# Minibinder mutations against a Duganella AsnC/Lrp protein

The target was an AsnC/Lrp ligand-binding domain-containing transcription regulator from unclassified Duganella.

Target sequence: MVAEGAVLGFEARIDHAALGLHLQAYIDIKLKSGTNTHEFEEIVKTIPGVLEVALLTGNYDGLLRVACKDQAHLLRLIDTLRDRAGVQDTYSRVILHQTPVHAPLSVTE

Starting binder: HNKGRRLMNKEDKEQFRKHLENAPKDEIPELVGWVFEKYVNKFKLDDILKVAREYYEERGKYEELKAFEEAFEEIKKRLGL

All structures and outcomes here were predicted by computer, and none was tested experimentally.

## Round 1: G33L

Binder G33, in helix 2, had no assignable contacts because the starting design could not be placed reliably on the target. G33L made a poorer predicted binder. The pose remained uncertain, and the starting design stayed as the current lead.

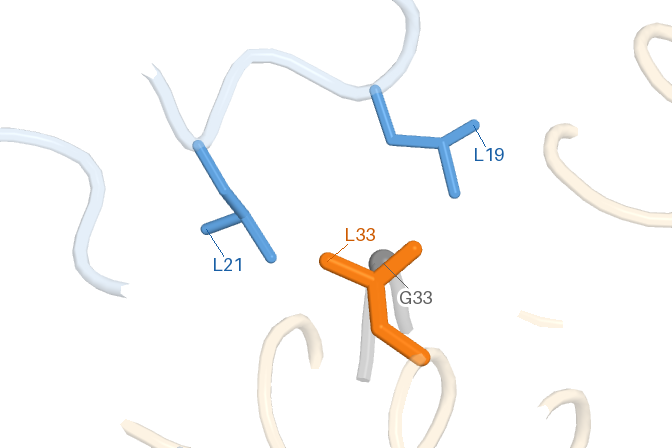
G33L with target L19 and L21, showing the old side chain in gray, the new one in orange and target residues in blue. Here and below, any dashes link polar atoms that lie close in one sampled model; the text counts only contacts that most of the models share.

## Round 2: G33V

The same glycine became a smaller, branched valine. This was expected to reduce affinity and was dropped. Valine is not especially helix-friendly, but without a dependable pose the cause was unclear.

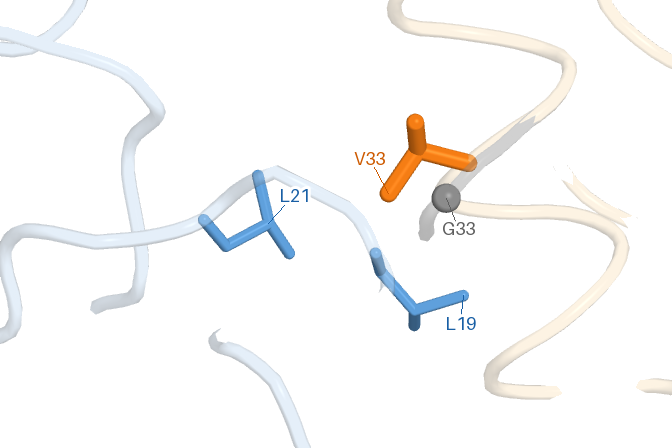
G33V with target L19 and L21.

## Round 3: E27W

Binder E27, a loop residue with no known partners, became a bulky aromatic. E27W was predicted to destabilize the complex and was discarded. No trustworthy binding mode emerged.

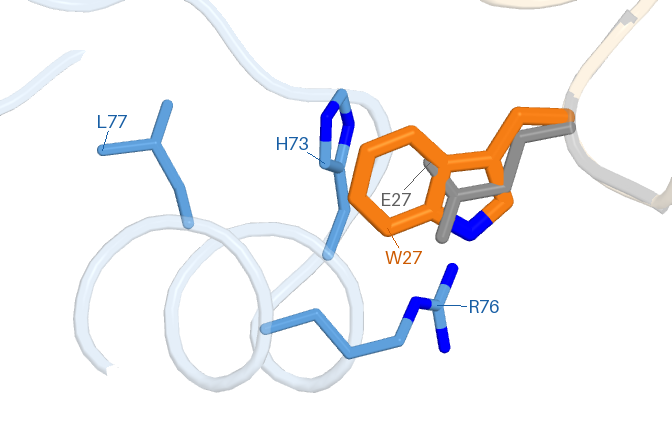
E27W with target H73, R76 and L77.

## Round 4: E37K

This mutation reversed the charge of binder E37 in helix 2, whose contacts were also undefined. The variant was a poorer predicted binder, still without a settled pose, so glutamate stayed.

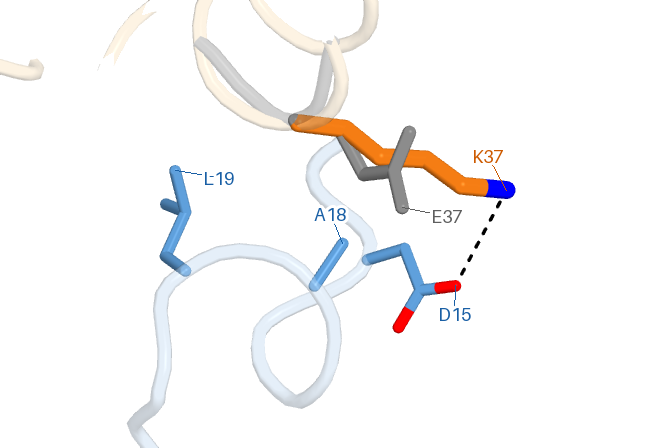
E37K with target D15, A18 and L19, the old binder superposed on the new pose.

## Round 5: F36I

Binder F36, also unplaced in helix 2, traded its ring for an aliphatic side chain. Reduced affinity was expected, and the mutation was set aside. The placement was too doubtful to suggest why.

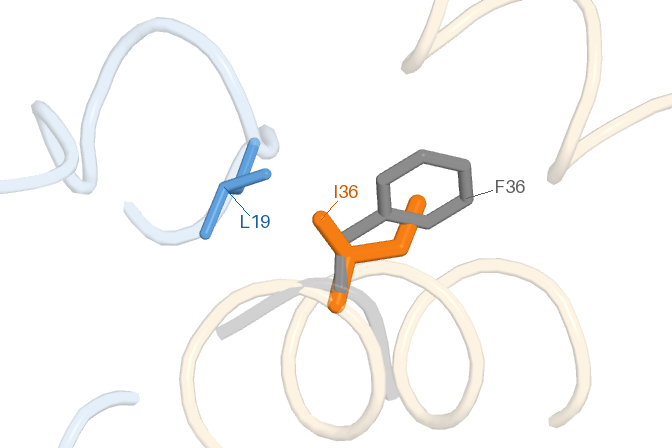
F36I with target L19.

## Round 6: L31M

Binder L31, another helix 2 residue without defined contacts, became a more flexible methionine. The swap was predicted to destabilize the complex. It left the pose unresolved and was not kept.

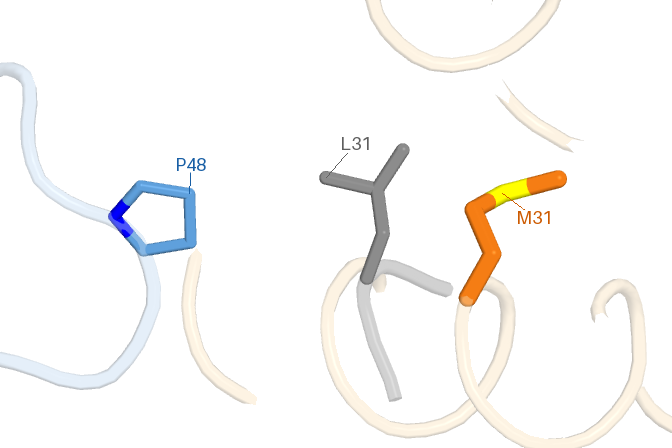
L31M with target P48.

## Round 7: Q15L

Binder Q15, in helix 1, had no established partners. Q15L was expected to enhance affinity and became the current lead. A credible pose appeared, with leucine just grazing target K45 and T46. Its nonpolar side chain may have suited their carbon atoms or steadied the helix, though such light contact hardly explained the gain.

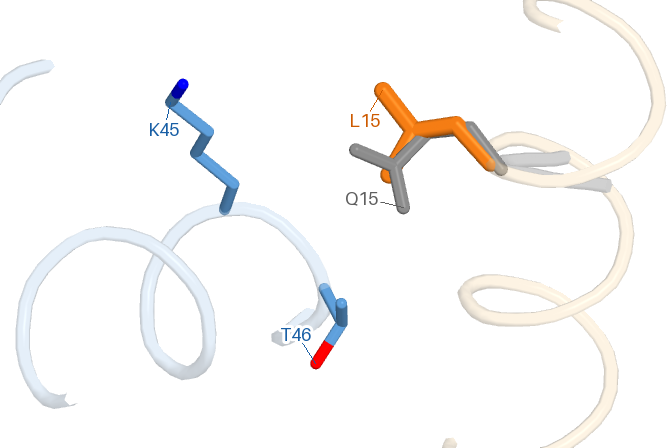
Q15L with target K45 and T46.

## Round 8: W34Y

Binder W34, in helix 2, lay against target P48 and G49 and hydrogen-bonded to the V50 backbone. W34Y gave a far better predicted binder, making Q15L+W34Y the current lead.

Tyrosine kept those interactions and added packing on target L51. Binder H19 gained contact with target P48, while binder K38 lost its hydrogen bond to the target L51 backbone. The smaller ring probably fitted this loop more closely.

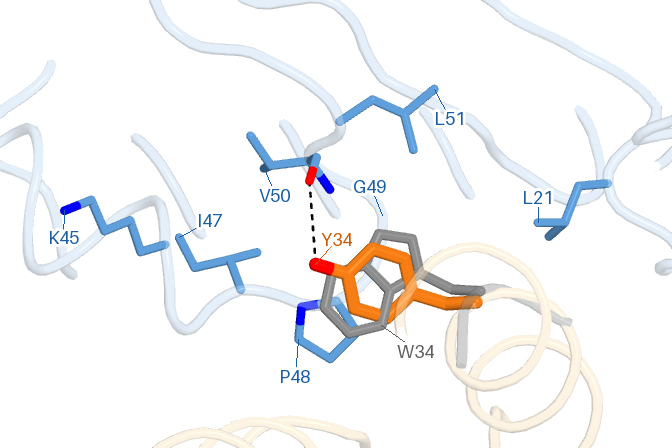
W34Y with target L21, K45 and I47 through L51.

## Round 9: N22Q

Binder N22, in helix 1, hydrogen-bonded to the backbone and side chain of target T46 and to R84, and rested on P48. Lengthening it to glutamine was predicted to destabilize the complex greatly, so asparagine stayed. Q22 retained P48 and R84 but lost both T46 bonds. The extra methylene likely carried the amide out of register.

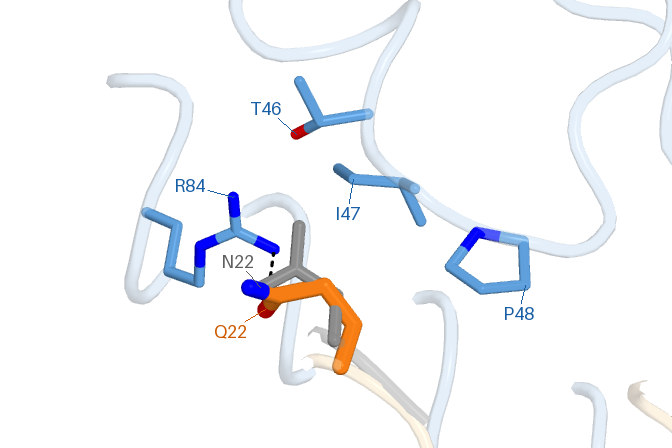
N22Q with target T46, I47, P48 and R84.

## Round 10: L79F

Binder L79, in helix 4, packed against target I14. L79F was a poorer predicted binder and was dropped. The ring left I14 for target A18 and L19, and binder E30 picked up target L21. These new contacts apparently did not make up for leucine's fit.

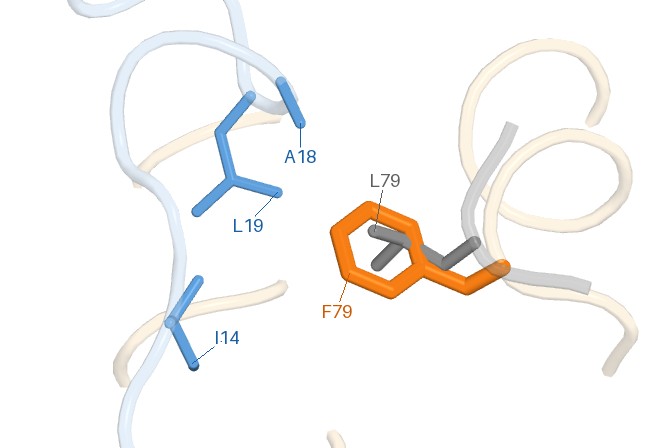
L79F with target I14, A18 and L19.

## Round 11: A23R

Binder A23, in a loop, only brushed target P48. A large reduction in affinity was expected from A23R, which was rejected. The variant had no reliable pose. Arginine may have been too bulky here, or repelled by nearby basic target residues.

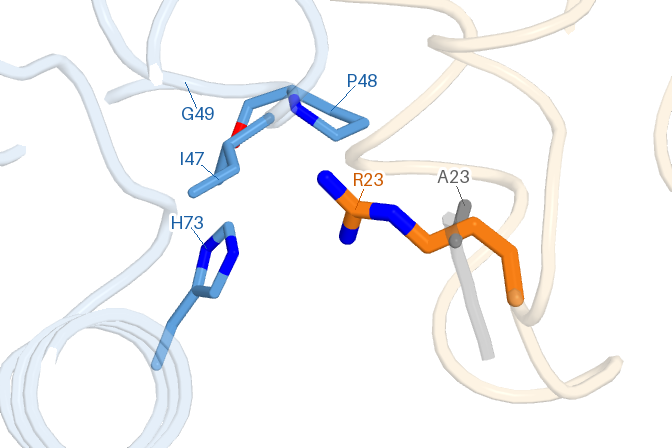
A23R with target I47, P48, G49 and H73, the variant superposed on the earlier design's pose.

## Round 12: Y34F

Binder Y34 covered target P48, G49 and L51 and hydrogen-bonded to the V50 backbone. Removing its hydroxyl left predicted affinity essentially unchanged, and the current lead kept tyrosine.

F34 preserved the packing without the hydrogen bond, while binder K38 packed on target L51 and regained its bond to that backbone. Ring fit seemed to matter more than the hydroxyl, although K38 may have compensated.

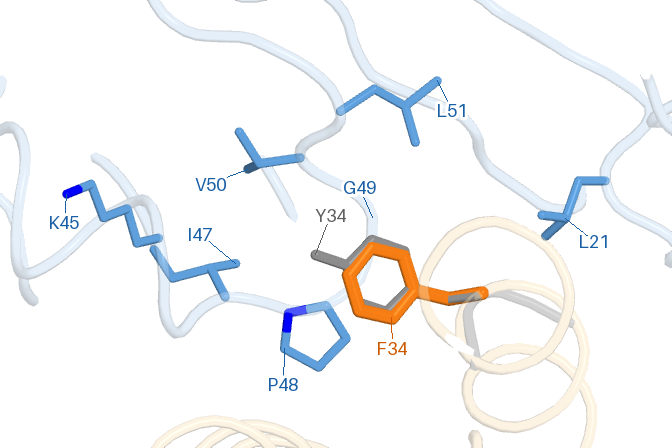
Y34F with target L21, K45 and I47 through L51.

## Round 13: E37D

In the current lead, binder E37 packed against target H16 and L51. E37D made a much poorer predicted binder and was discarded. The pose became uncertain despite the conserved charge, suggesting that glutamate's reach or greater helix propensity mattered.

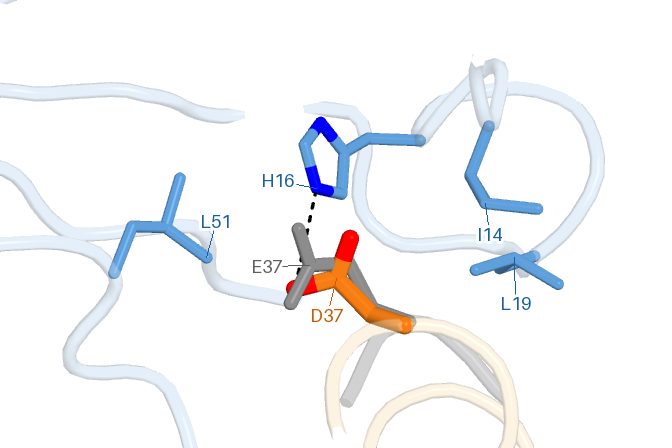
E37D with target I14, H16, L19 and L51.

## Round 14: N22F

Binder N22, hydrogen-bonded to target T46 and R84 and touching P48, became phenylalanine. This was expected to reduce affinity sharply and was not kept. The ring packed on target I47, P48, T80 and R84 but could form none of asparagine's bonds. As with glutamine, losing the T46 bonds was the likely cost.

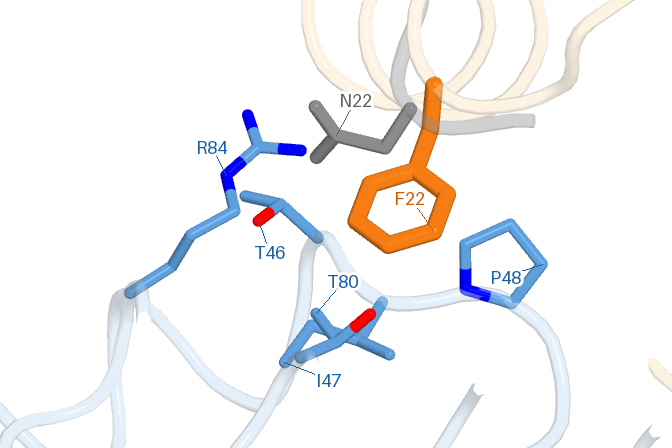
N22F with target T46, I47, P48, T80 and R84.

## Round 15: H19V

Binder H19, in helix 1, hydrogen-bonded to the target K45 backbone and packed on T46 and P48. H19V was predicted to destabilize the complex, so histidine stayed. Valine touched only T46, and binder L15 lost its packing on that residue. The short nonpolar side chain probably suffered from being unable to bond to K45.

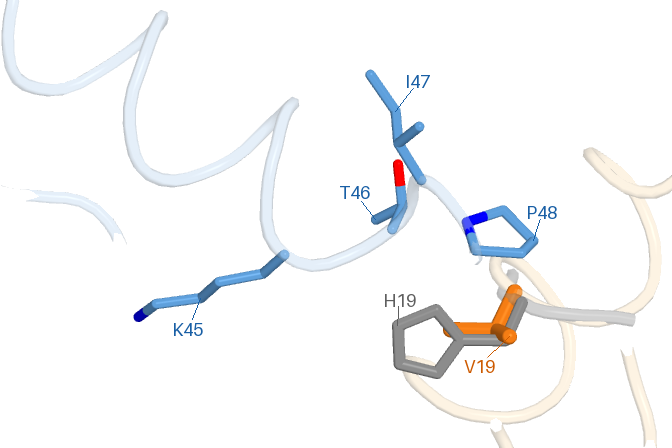
H19V with target K45 through P48.

## Round 16: H19Q

Binder H19, with the same contacts to target K45, T46 and P48, became glutamine. The result was a better predicted binder and took over as the current lead.

Q19 kept the K45 backbone bond and T46 packing but not P48, and binder Y34 lost its bond to target V50. The flexible amide may have bonded with better geometry, but the contacts alone did not explain the improvement.

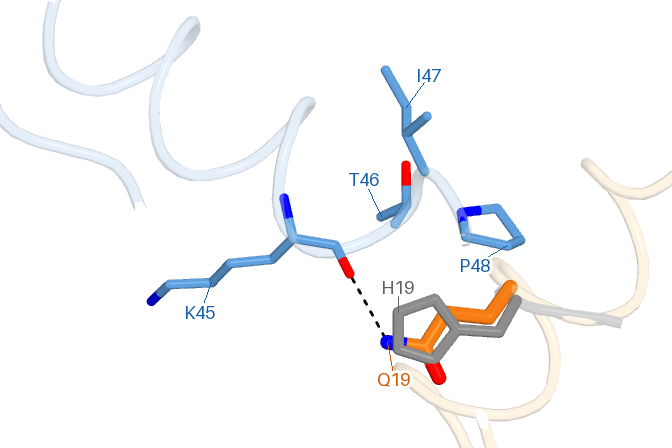
H19Q with target K45 through P48.

## The resulting design

The best design was Q15L+H19Q+W34Y, a far better predicted binder than the start, with a confidently modelled interface.

Final binder: HNKGRRLMNKEDKELFRKQLENAPKDEIPELVGYVFEKYVNKFKLDDILKVAREYYEERGKYEELKAFEEAFEEIKKRLGL

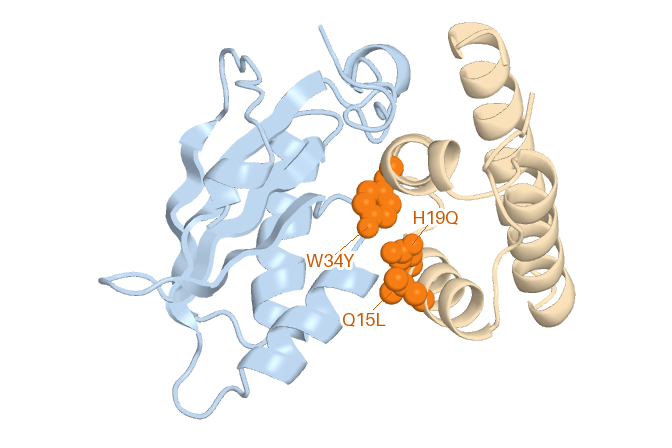
The final complex, with the target pale blue, the binder pale orange and the mutated side chains as orange spheres.

## What the predictions favored

The predictions favored a binder built around target K45 through L51. On binder helix 1, position 22 called for asparagine, whose short amide bridged target T46 and R84. Position 19 did best with glutamine, a polar side chain able to reach the target K45 backbone. Leucine was preferred to glutamine at 15, against target K45 and T46.

On helix 2, position 34 favored a single aromatic ring, tyrosine or phenylalanine, over target P48, G49 and L51. Position 37 favored glutamate against target H16 and L51. On helix 4, leucine at 79 suited target I14.

Other modelled contacts had less direct support. Binder E27 formed a salt bridge with target R76, and binder L31 packed on target P48. Binder F36 and I75 met target L19, and binder R78 bonded to the target A18 backbone.

The clearest changes to avoid were glutamine or phenylalanine at binder position 22, arginine at 23, aspartate at 37 and tryptophan at 34. Valine at 19 and phenylalanine at 79 were also disfavored, as were the substitutions at 27, 31, 33 and 36 and lysine at 37, though those at 27 through 37 were judged without a reliable pose.